# Mutating a minibinder against a Lar family protein

The target is a Lar family restriction alleviation protein from Actinomycetota.

Target sequence: MGIGSATPSAFDAECELCEAAKTTEWFFEDDVCWVAECEACGTPMVVWKRHDPNPPEEIRAVLLDRLDEAVTAYYRYEHRVDENMRSIPTHYHAHARPRGAFYGHGQRRA

Starting binder: VSFSRYSAEEQEMIAMRLRDMAMMLQAMEEYLDENGGGSSESVRAYRRVLQMMAELAALRRSLYRYRQAQ

Predicted starting complex, target first:
Amino acid sequence: MGIGSATPSAFDAECELCEAAKTTEWFFEDDVCWVAECEACGTPMVVWKRHDPNPPEEIRAVLLDRLDEAVTAYYRYEHRVDENMRSIPTHYHAHARPRGAFYGHGQRRA
Amino acid sequence: VSFSRYSAEEQEMIAMRLRDMAMMLQAMEEYLDENGGGSSESVRAYRRVLQMMAELAALRRSLYRYRQAQ
């Protein structure tokens, strides 16, 4: 059954975040979101399972909690949340990036 | 590139190093995006960083797929 019939499309076949191909390690997945290491930048990202740039606040809070859990469990650095969606502004996702301009090796826990 | 010559431990070390490189390239992209003045030189540097990020992502994907097939 289609989702998003009363809102913007919940799925776009041309969106790579809708495709959700497993090209990196995934840390978490449920019906709402997935959390995985970003292929491009190596930091964890959380992706809402809906092709919509604007989650309701209660959903956004859950997404960011899952992201925080993943970065805390698998990475060493203190993080900032980056909600700049850059090249995919139509599908909500966020990264947990290291604080600071440049950083050294070993940011991922073993 | 043939990953079969490396042990599982070596493959994990390679993956870790490639990840560190990807984080460094992202930090450089952010720096150039925030501090580029629009000169032809700064635009060219930014594009080269994006190209390096794409090539590194492709290599990281290849290693991941190889390791999953083992």
């Amino acid at each position: 059954m289609g989702i998003g019939s009363a809102t913007p499309s919940a799925f776009d076949a041309e969106c790579e975040l809708c495709e959700a191909a497993k090209t990196t390690e995934w840390f978490f997945e449920d019906d709402v979101c997935w959390v995985a290491e970003c292929e491009a930048c190596g930091t964890p990202m959380v992706v809402w399972k809906r092709h919509d740039p604007n989650p309701p606040e209660e959903i956004r809070a859950v997404l960011l909690d899952r992201l925080d859990e993943a970065v805390t469990a698998y990475y060493r650095y203190e993080h900032r949340v980056d909600e700049n969606m850059r090249s995919i502004p139509t599908h909500y996702h966020a990264h947990a990036r290291p604080r600071g301009a440049f950083y050294g090796h070993g940011q991922r826990r073993a | 590139v043939s990953f079969s010559r490396y042990s599982a431990e070596e493959q994990e070390m390679i993956a870790m190093r490639l990840r560190d490189m990807a984080m460094m390239l992202q930090a450089m992209e952010e720096y150039l995006d925030e501090n580029g003045g629009g000169s032809s030189e700064s635009v060219r540097a930014y594009r080269r960083v994006l190209q390096m990020m794409a090539e590194l992502a492709a290599l990281r994907r290849s290693l991941y797929r190889y390791r999953q097939a083992q």

All structures and outcomes here are computed predictions, and none has been confirmed by experiment.

## 1. A22L

A22, in the binder's first helix, rests against target C41. Carrying A22L, the design is predicted to bind more weakly than the start, which remains the current lead. The mutant cannot be placed reliably on the target, perhaps because leucine needs more room than alanine's methyl group.

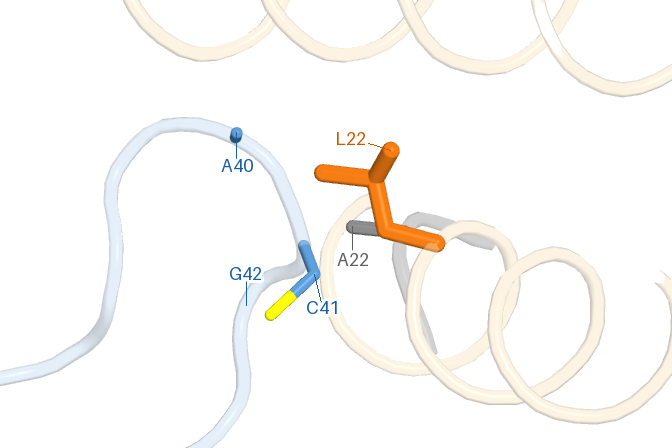
A22L, with the old side chain in gray, the new one in orange, and target A40, C41 and G42 in blue. The close-ups each come from a single predicted structure, whose polar contacts are dashed; the text counts only contacts that most of the models share.

## 2. Y64H

In the binder's second helix, Y64 lies against target T23 and T24 and hydrogen-bonds to the T24 backbone. Y64H ranks below the current lead. Its position on the target is uncertain, but histidine's smaller ring plausibly cannot supply both the packing and the hydrogen bond.

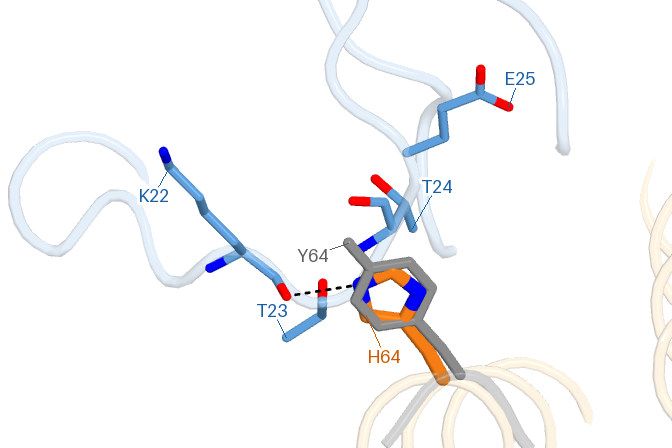
Y64H beside target K22, T23, T24 and E25.

## 3. R19N

Binder R19, in the first helix, forms a salt bridge with target E37 and touches G42 and the like-charged R108. Adding R19N should leave predicted binding about the same, and it is not kept. Asparagine hydrogen-bonds to E37 and the G42 backbone, while binder M16 and D20 gain contacts. These gains may offset the lost salt bridge.

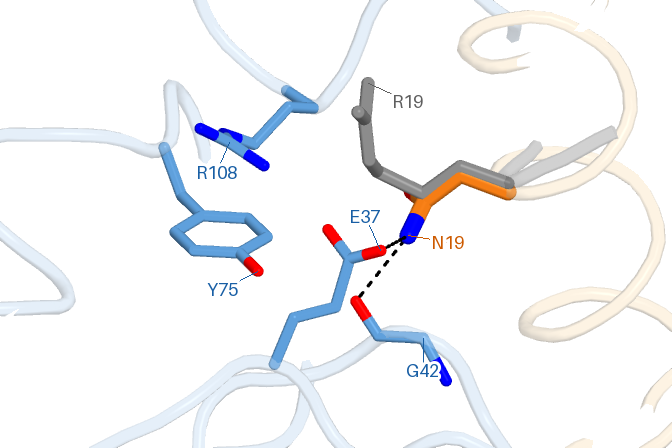
R19N among target E37, G42, Y75 and R108.

## 4. Y64L

Leucine now replaces the binder tyrosine that meets target T23 and T24. When Y64L is introduced, the modelled complex is weaker. No dependable arrangement emerges. Leucine has neither ring nor hydroxyl, so hydrophobicity alone seems insufficient here.

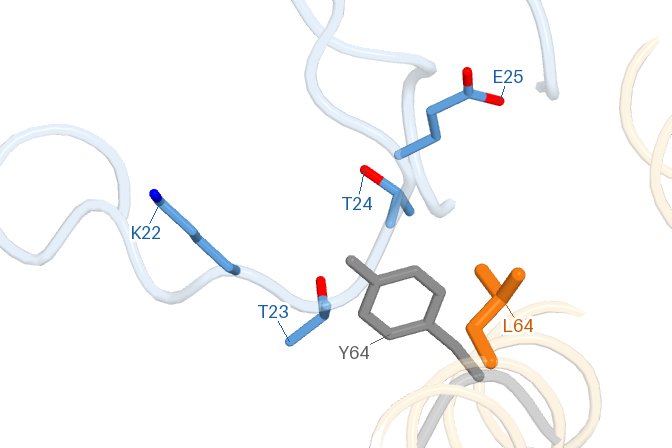
Y64L laid onto the earlier design's pose, near target K22 through E25.

## 5. M23L

From the first helix, binder M23 contacts target G42, T43, Y75, Y77 and Q107, and its backbone hydrogen-bonds to that of C41. With M23L, the design is expected to bind far more weakly than the current lead. The mutant's contacts are uncertain. A flexible, unbranched methionine probably fits where forked leucine cannot, although both are hydrophobic.

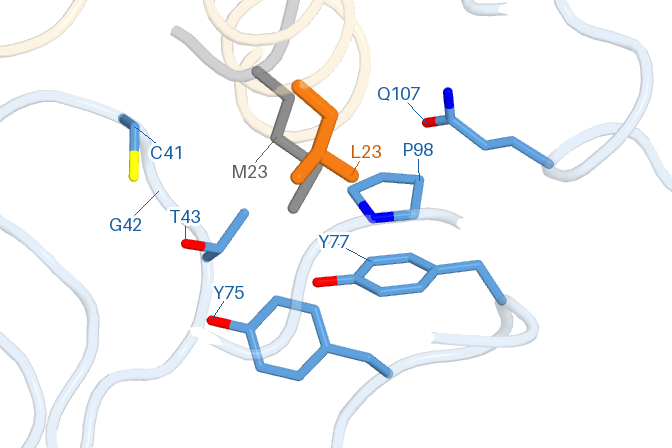
M23L with target C41, G42, T43, Y75, Y77, P98 and Q107.

## 6. A22I

Isoleucine replaces the binder alanine facing target C41. Against the current lead, A22I comes out far worse. The mutant has no reliable placement. Isoleucine branches right next to the backbone, which may make it even harder to accommodate than leucine.

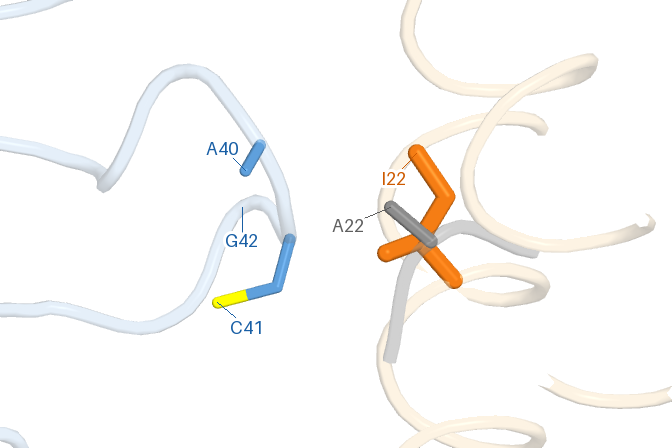
A22I beside target A40, C41 and G42.

## 7. R60K

Binder R60, in the second helix, forms a salt bridge with target E37 and hydrogen-bonds to the backbone of C38 and E39. Adding R60K is predicted to weaken binding. How this mutant sits is unclear. Lysine keeps the charge, so the likely loss is arginine's flat guanidinium group, which can donate hydrogen bonds in several directions.

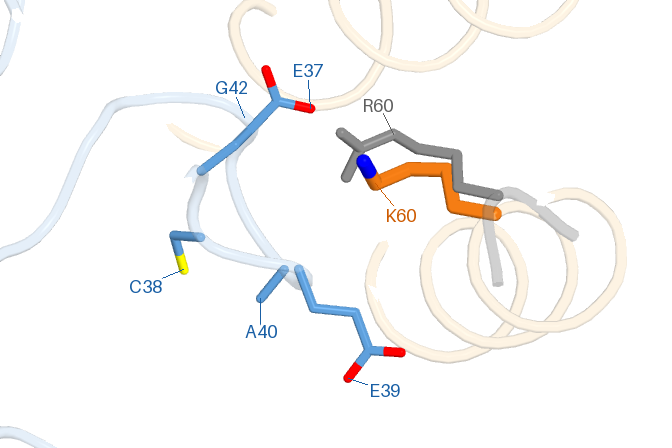
R60K near target E37, C38, E39, A40 and G42.

## 8. E29R

Binder E29, in the first helix, only grazes target R86. When E29R is introduced, the computed complex is far tighter, and this mutant becomes the current lead. R29 lies against R86 despite their shared positive charge, while binder M23 loses target Y77 and binder E30 loses its salt bridge to R86. Arginines can stack, but these contacts do not explain so large a gain.

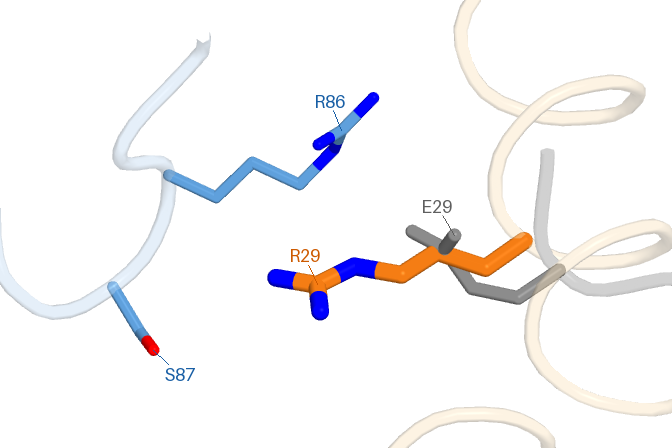
E29R beside target R86 and S87.

## 9. Y64Q

In the current lead, binder Y64 covers target T23, T24 and E25 and still hydrogen-bonds to the T24 backbone. Carrying Y64Q, the design is predicted to bind far more weakly. Glutamine just brushes T23, and binder R61 loses its contact with that residue. Together with histidine and leucine, this suggests that the site needs tyrosine's broad ring, its hydroxyl, or both.

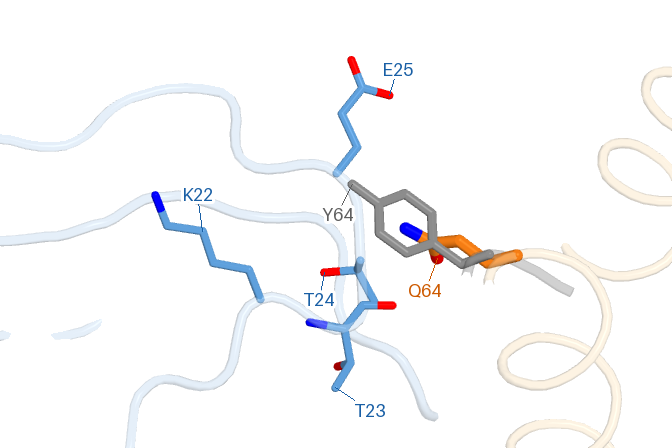
Y64Q with target K22, T23, T24 and E25.

## 10. M16Q+R19E

Both positions are in the binder's first helix, where M16 has no stable target contact and R19 pairs with target E37. The double mutant ranks far below the current lead and cannot be placed with confidence. Neutral asparagine was tolerated at 19, so repulsion between E19 and E37 is plausible, but M16Q may also contribute.

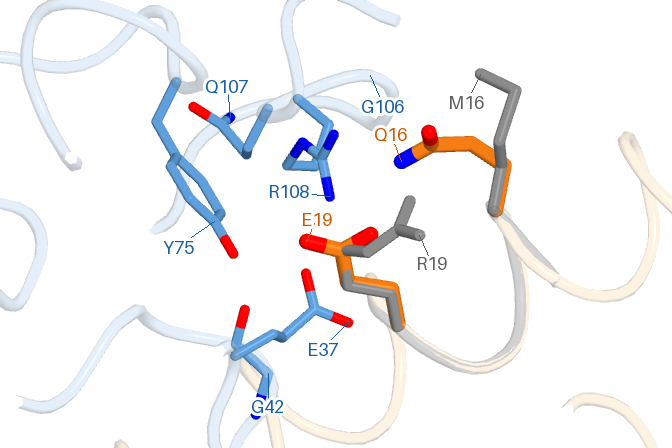
M16Q+R19E laid onto the earlier design's pose, near target E37, G42, G106 and R108.

## 11. A22D

This mutation puts a negative charge where binder A22 meets target C41. Adding A22D should make modelled binding far weaker. No trustworthy geometry results. Like leucine and isoleucine, aspartate may simply be too large, and burying its charge would add a further cost.

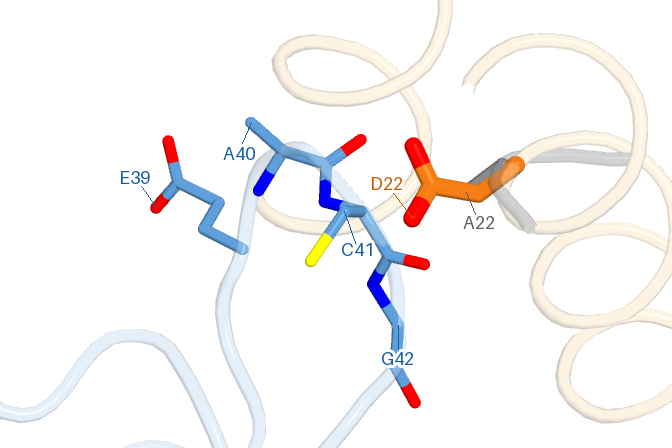
A22D laid onto the earlier design's pose, near target E39, A40, C41 and G42.

## 12. M53D

Binder M53, in the second helix, leans on target A40. With M53D, the predicted complex is far weaker. Aspartate makes no lasting target contact, and first-helix contacts shift, with binder D20 losing target H105 and binder M23 losing Q107. Trading a nonpolar contact for a charge may disturb how the whole binder sits.

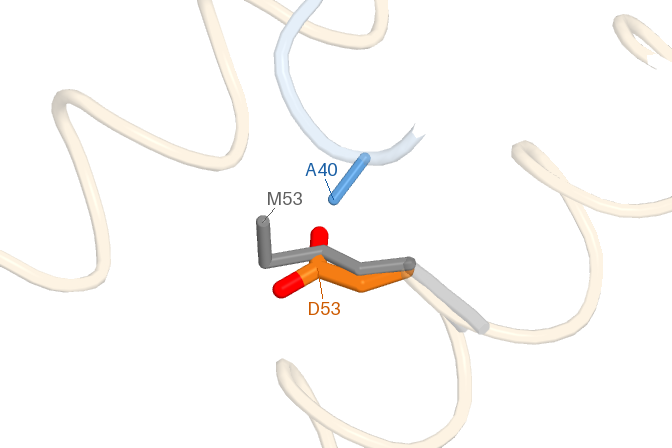
M53D beside target A40.

## 13. D33E

Binder D33, late in the first helix, has no consistent partner on the target. Carrying D33E, the design is expected to bind more strongly, and it becomes the current lead. E33 touches target R86 and forms a salt bridge with it, probably because the extra methylene brings the charge within reach. Contacts also rearrange around target H105 to Q107.

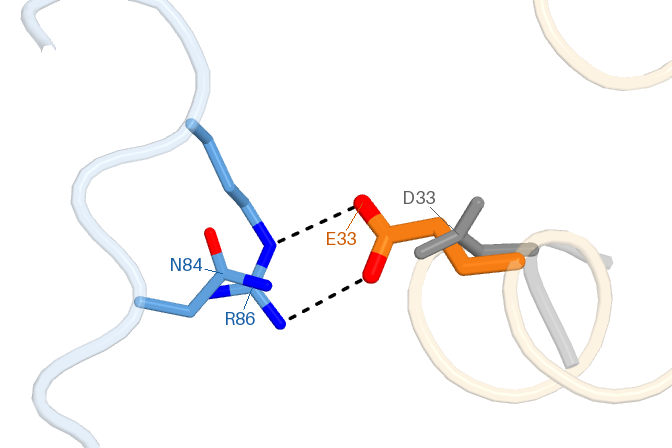
D33E with target N84 and R86.

## 14. N35Y

Binder N35, also late in the first helix, makes no stable target contact. N35Y ranks about level with the current lead and is not carried forward. Tyrosine finds no partner either, which likely explains the indifference, although some contacts shift around target G106 and Q107.

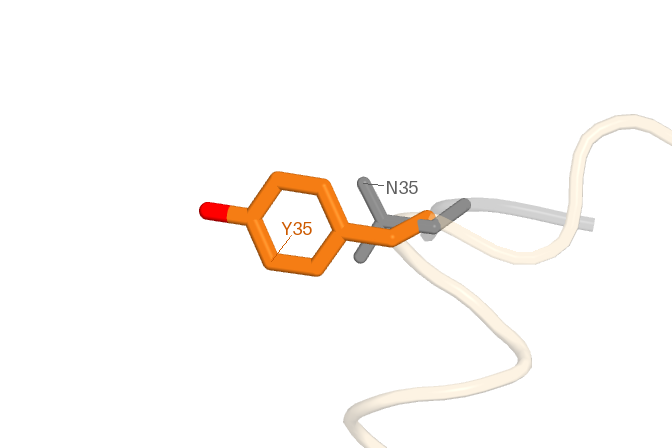
N35Y, with no target residue close enough to be drawn.

## 15. R19A+A57F

Binder R19 now hydrogen-bonds to the target G106 backbone as well as pairing with E37, and binder A57, in the second helix, touches target E39. Adding R19A+A57F is predicted to weaken binding greatly. A19 loses both polar interactions and only skims the target, while F57 contacts E39 and A40. Lost bonds, added bulk or both could be responsible.

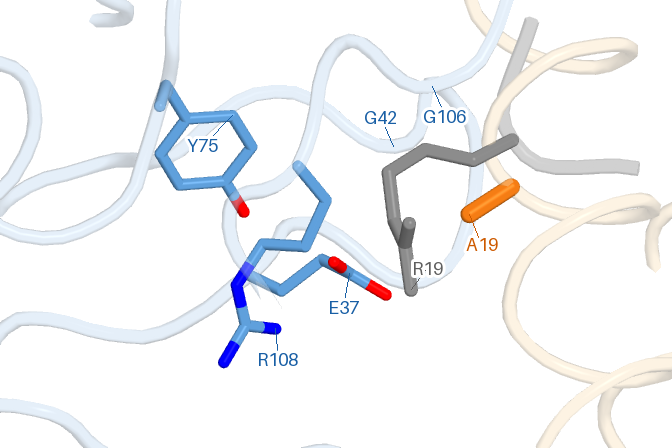
R19A among target E37, G42, Y75, G106 and R108.

## 16. S2D+R65L

Neither binder S2, in a loop, nor R65, in the second helix, holds a steady contact with the target. When S2D+R65L is introduced, the modelled complex is tighter, and both mutations join the current lead. D2 still has no partner, L65 lightly touches target K22 and T23, and binder M23 regains target Q107 as M16 and R19 lose contacts. These changes do not clearly explain the gain, and neither mutation can be credited alone.

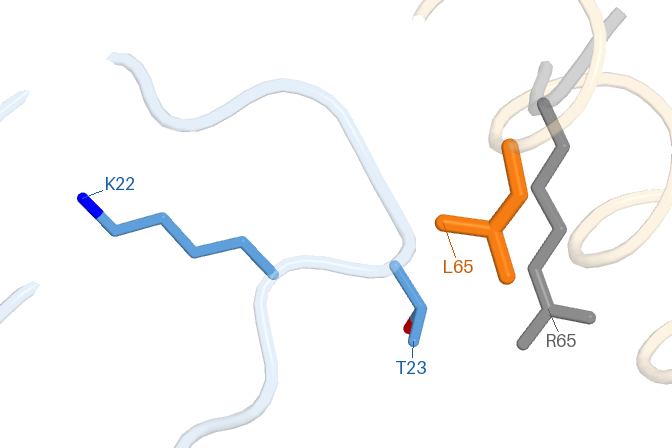
R65L beside target K22 and T23.

## 17. E30D

Binder E30, in the first helix, forms salt bridges with target R80 and R97, close to the acidic D82. Carrying E30D, the design is predicted to bind more weakly than the current lead. Aspartate keeps R80 but exchanges R97 for R86, and binder M53 loses target A40. The shorter side chain probably cannot span R80 and R97.

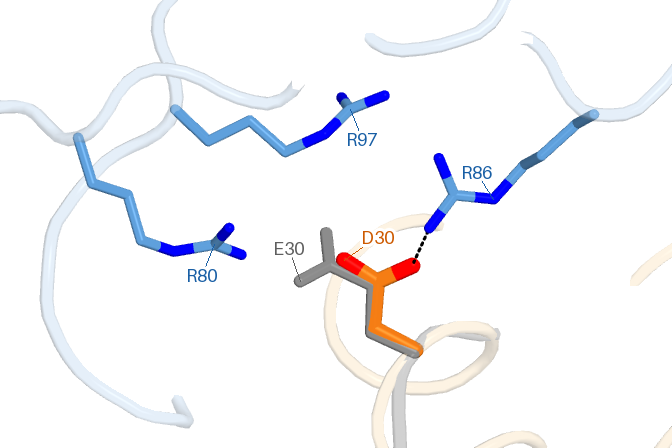
E30D with target R80, R86 and R97.

## 18. R29E

This mutation restores the original glutamate where binder R29 lies against target R86. Compared with the current lead, R29E ranks worse. Binder E29 and E30 both form salt bridges with R86, while binder M53 loses target A40. The preference for arginine thus holds in both directions, although simple charge pairing would suggest the opposite.

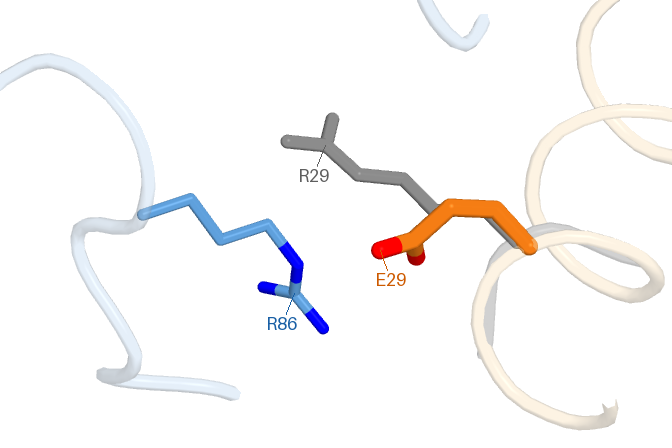
R29E beside target R86.

## What this target wants from a binder

The best design carries S2D+E29R+D33E+R65L. It ranks far above the start, and its interface is predicted with confidence.

Final binder: VDFSRYSAEEQEMIAMRLRDMAMMLQAMREYLEENGGGSSESVRAYRRVLQMMAELAALRRSLYLYRQAQ

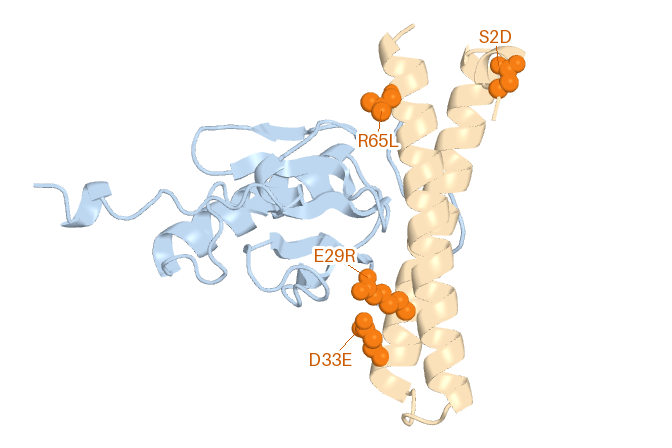
The final complex, with the target in pale blue, the binder in pale orange, and side chains that differ from the start as orange spheres.

On the binder's first helix, the predictions favor a small alanine at 22 against target C41 and a flexible methionine at 23 near target G42, T43 and Y75. They prefer glutamate to the shorter aspartate at 30 and 33, facing target R80, R97 and R86, and arginine to glutamate at 29. Binder position 19 accepts arginine or asparagine, both able to bond with target E37.

On the second helix, they favor methionine at 53 against target A40, arginine at 60 for target E37 and the neighboring backbone, and tyrosine at 64 over target T23 to E25. Binder D2 and L65 are supported only as a pair.

The predictions argue against larger residues at 22, aspartate at 53, and the pairs M16Q+R19E and R19A+A57F. Even conservative-looking swaps such as M23L, R60K and Y64H fare poorly, suggesting that shape and reach matter here as well as chemical class.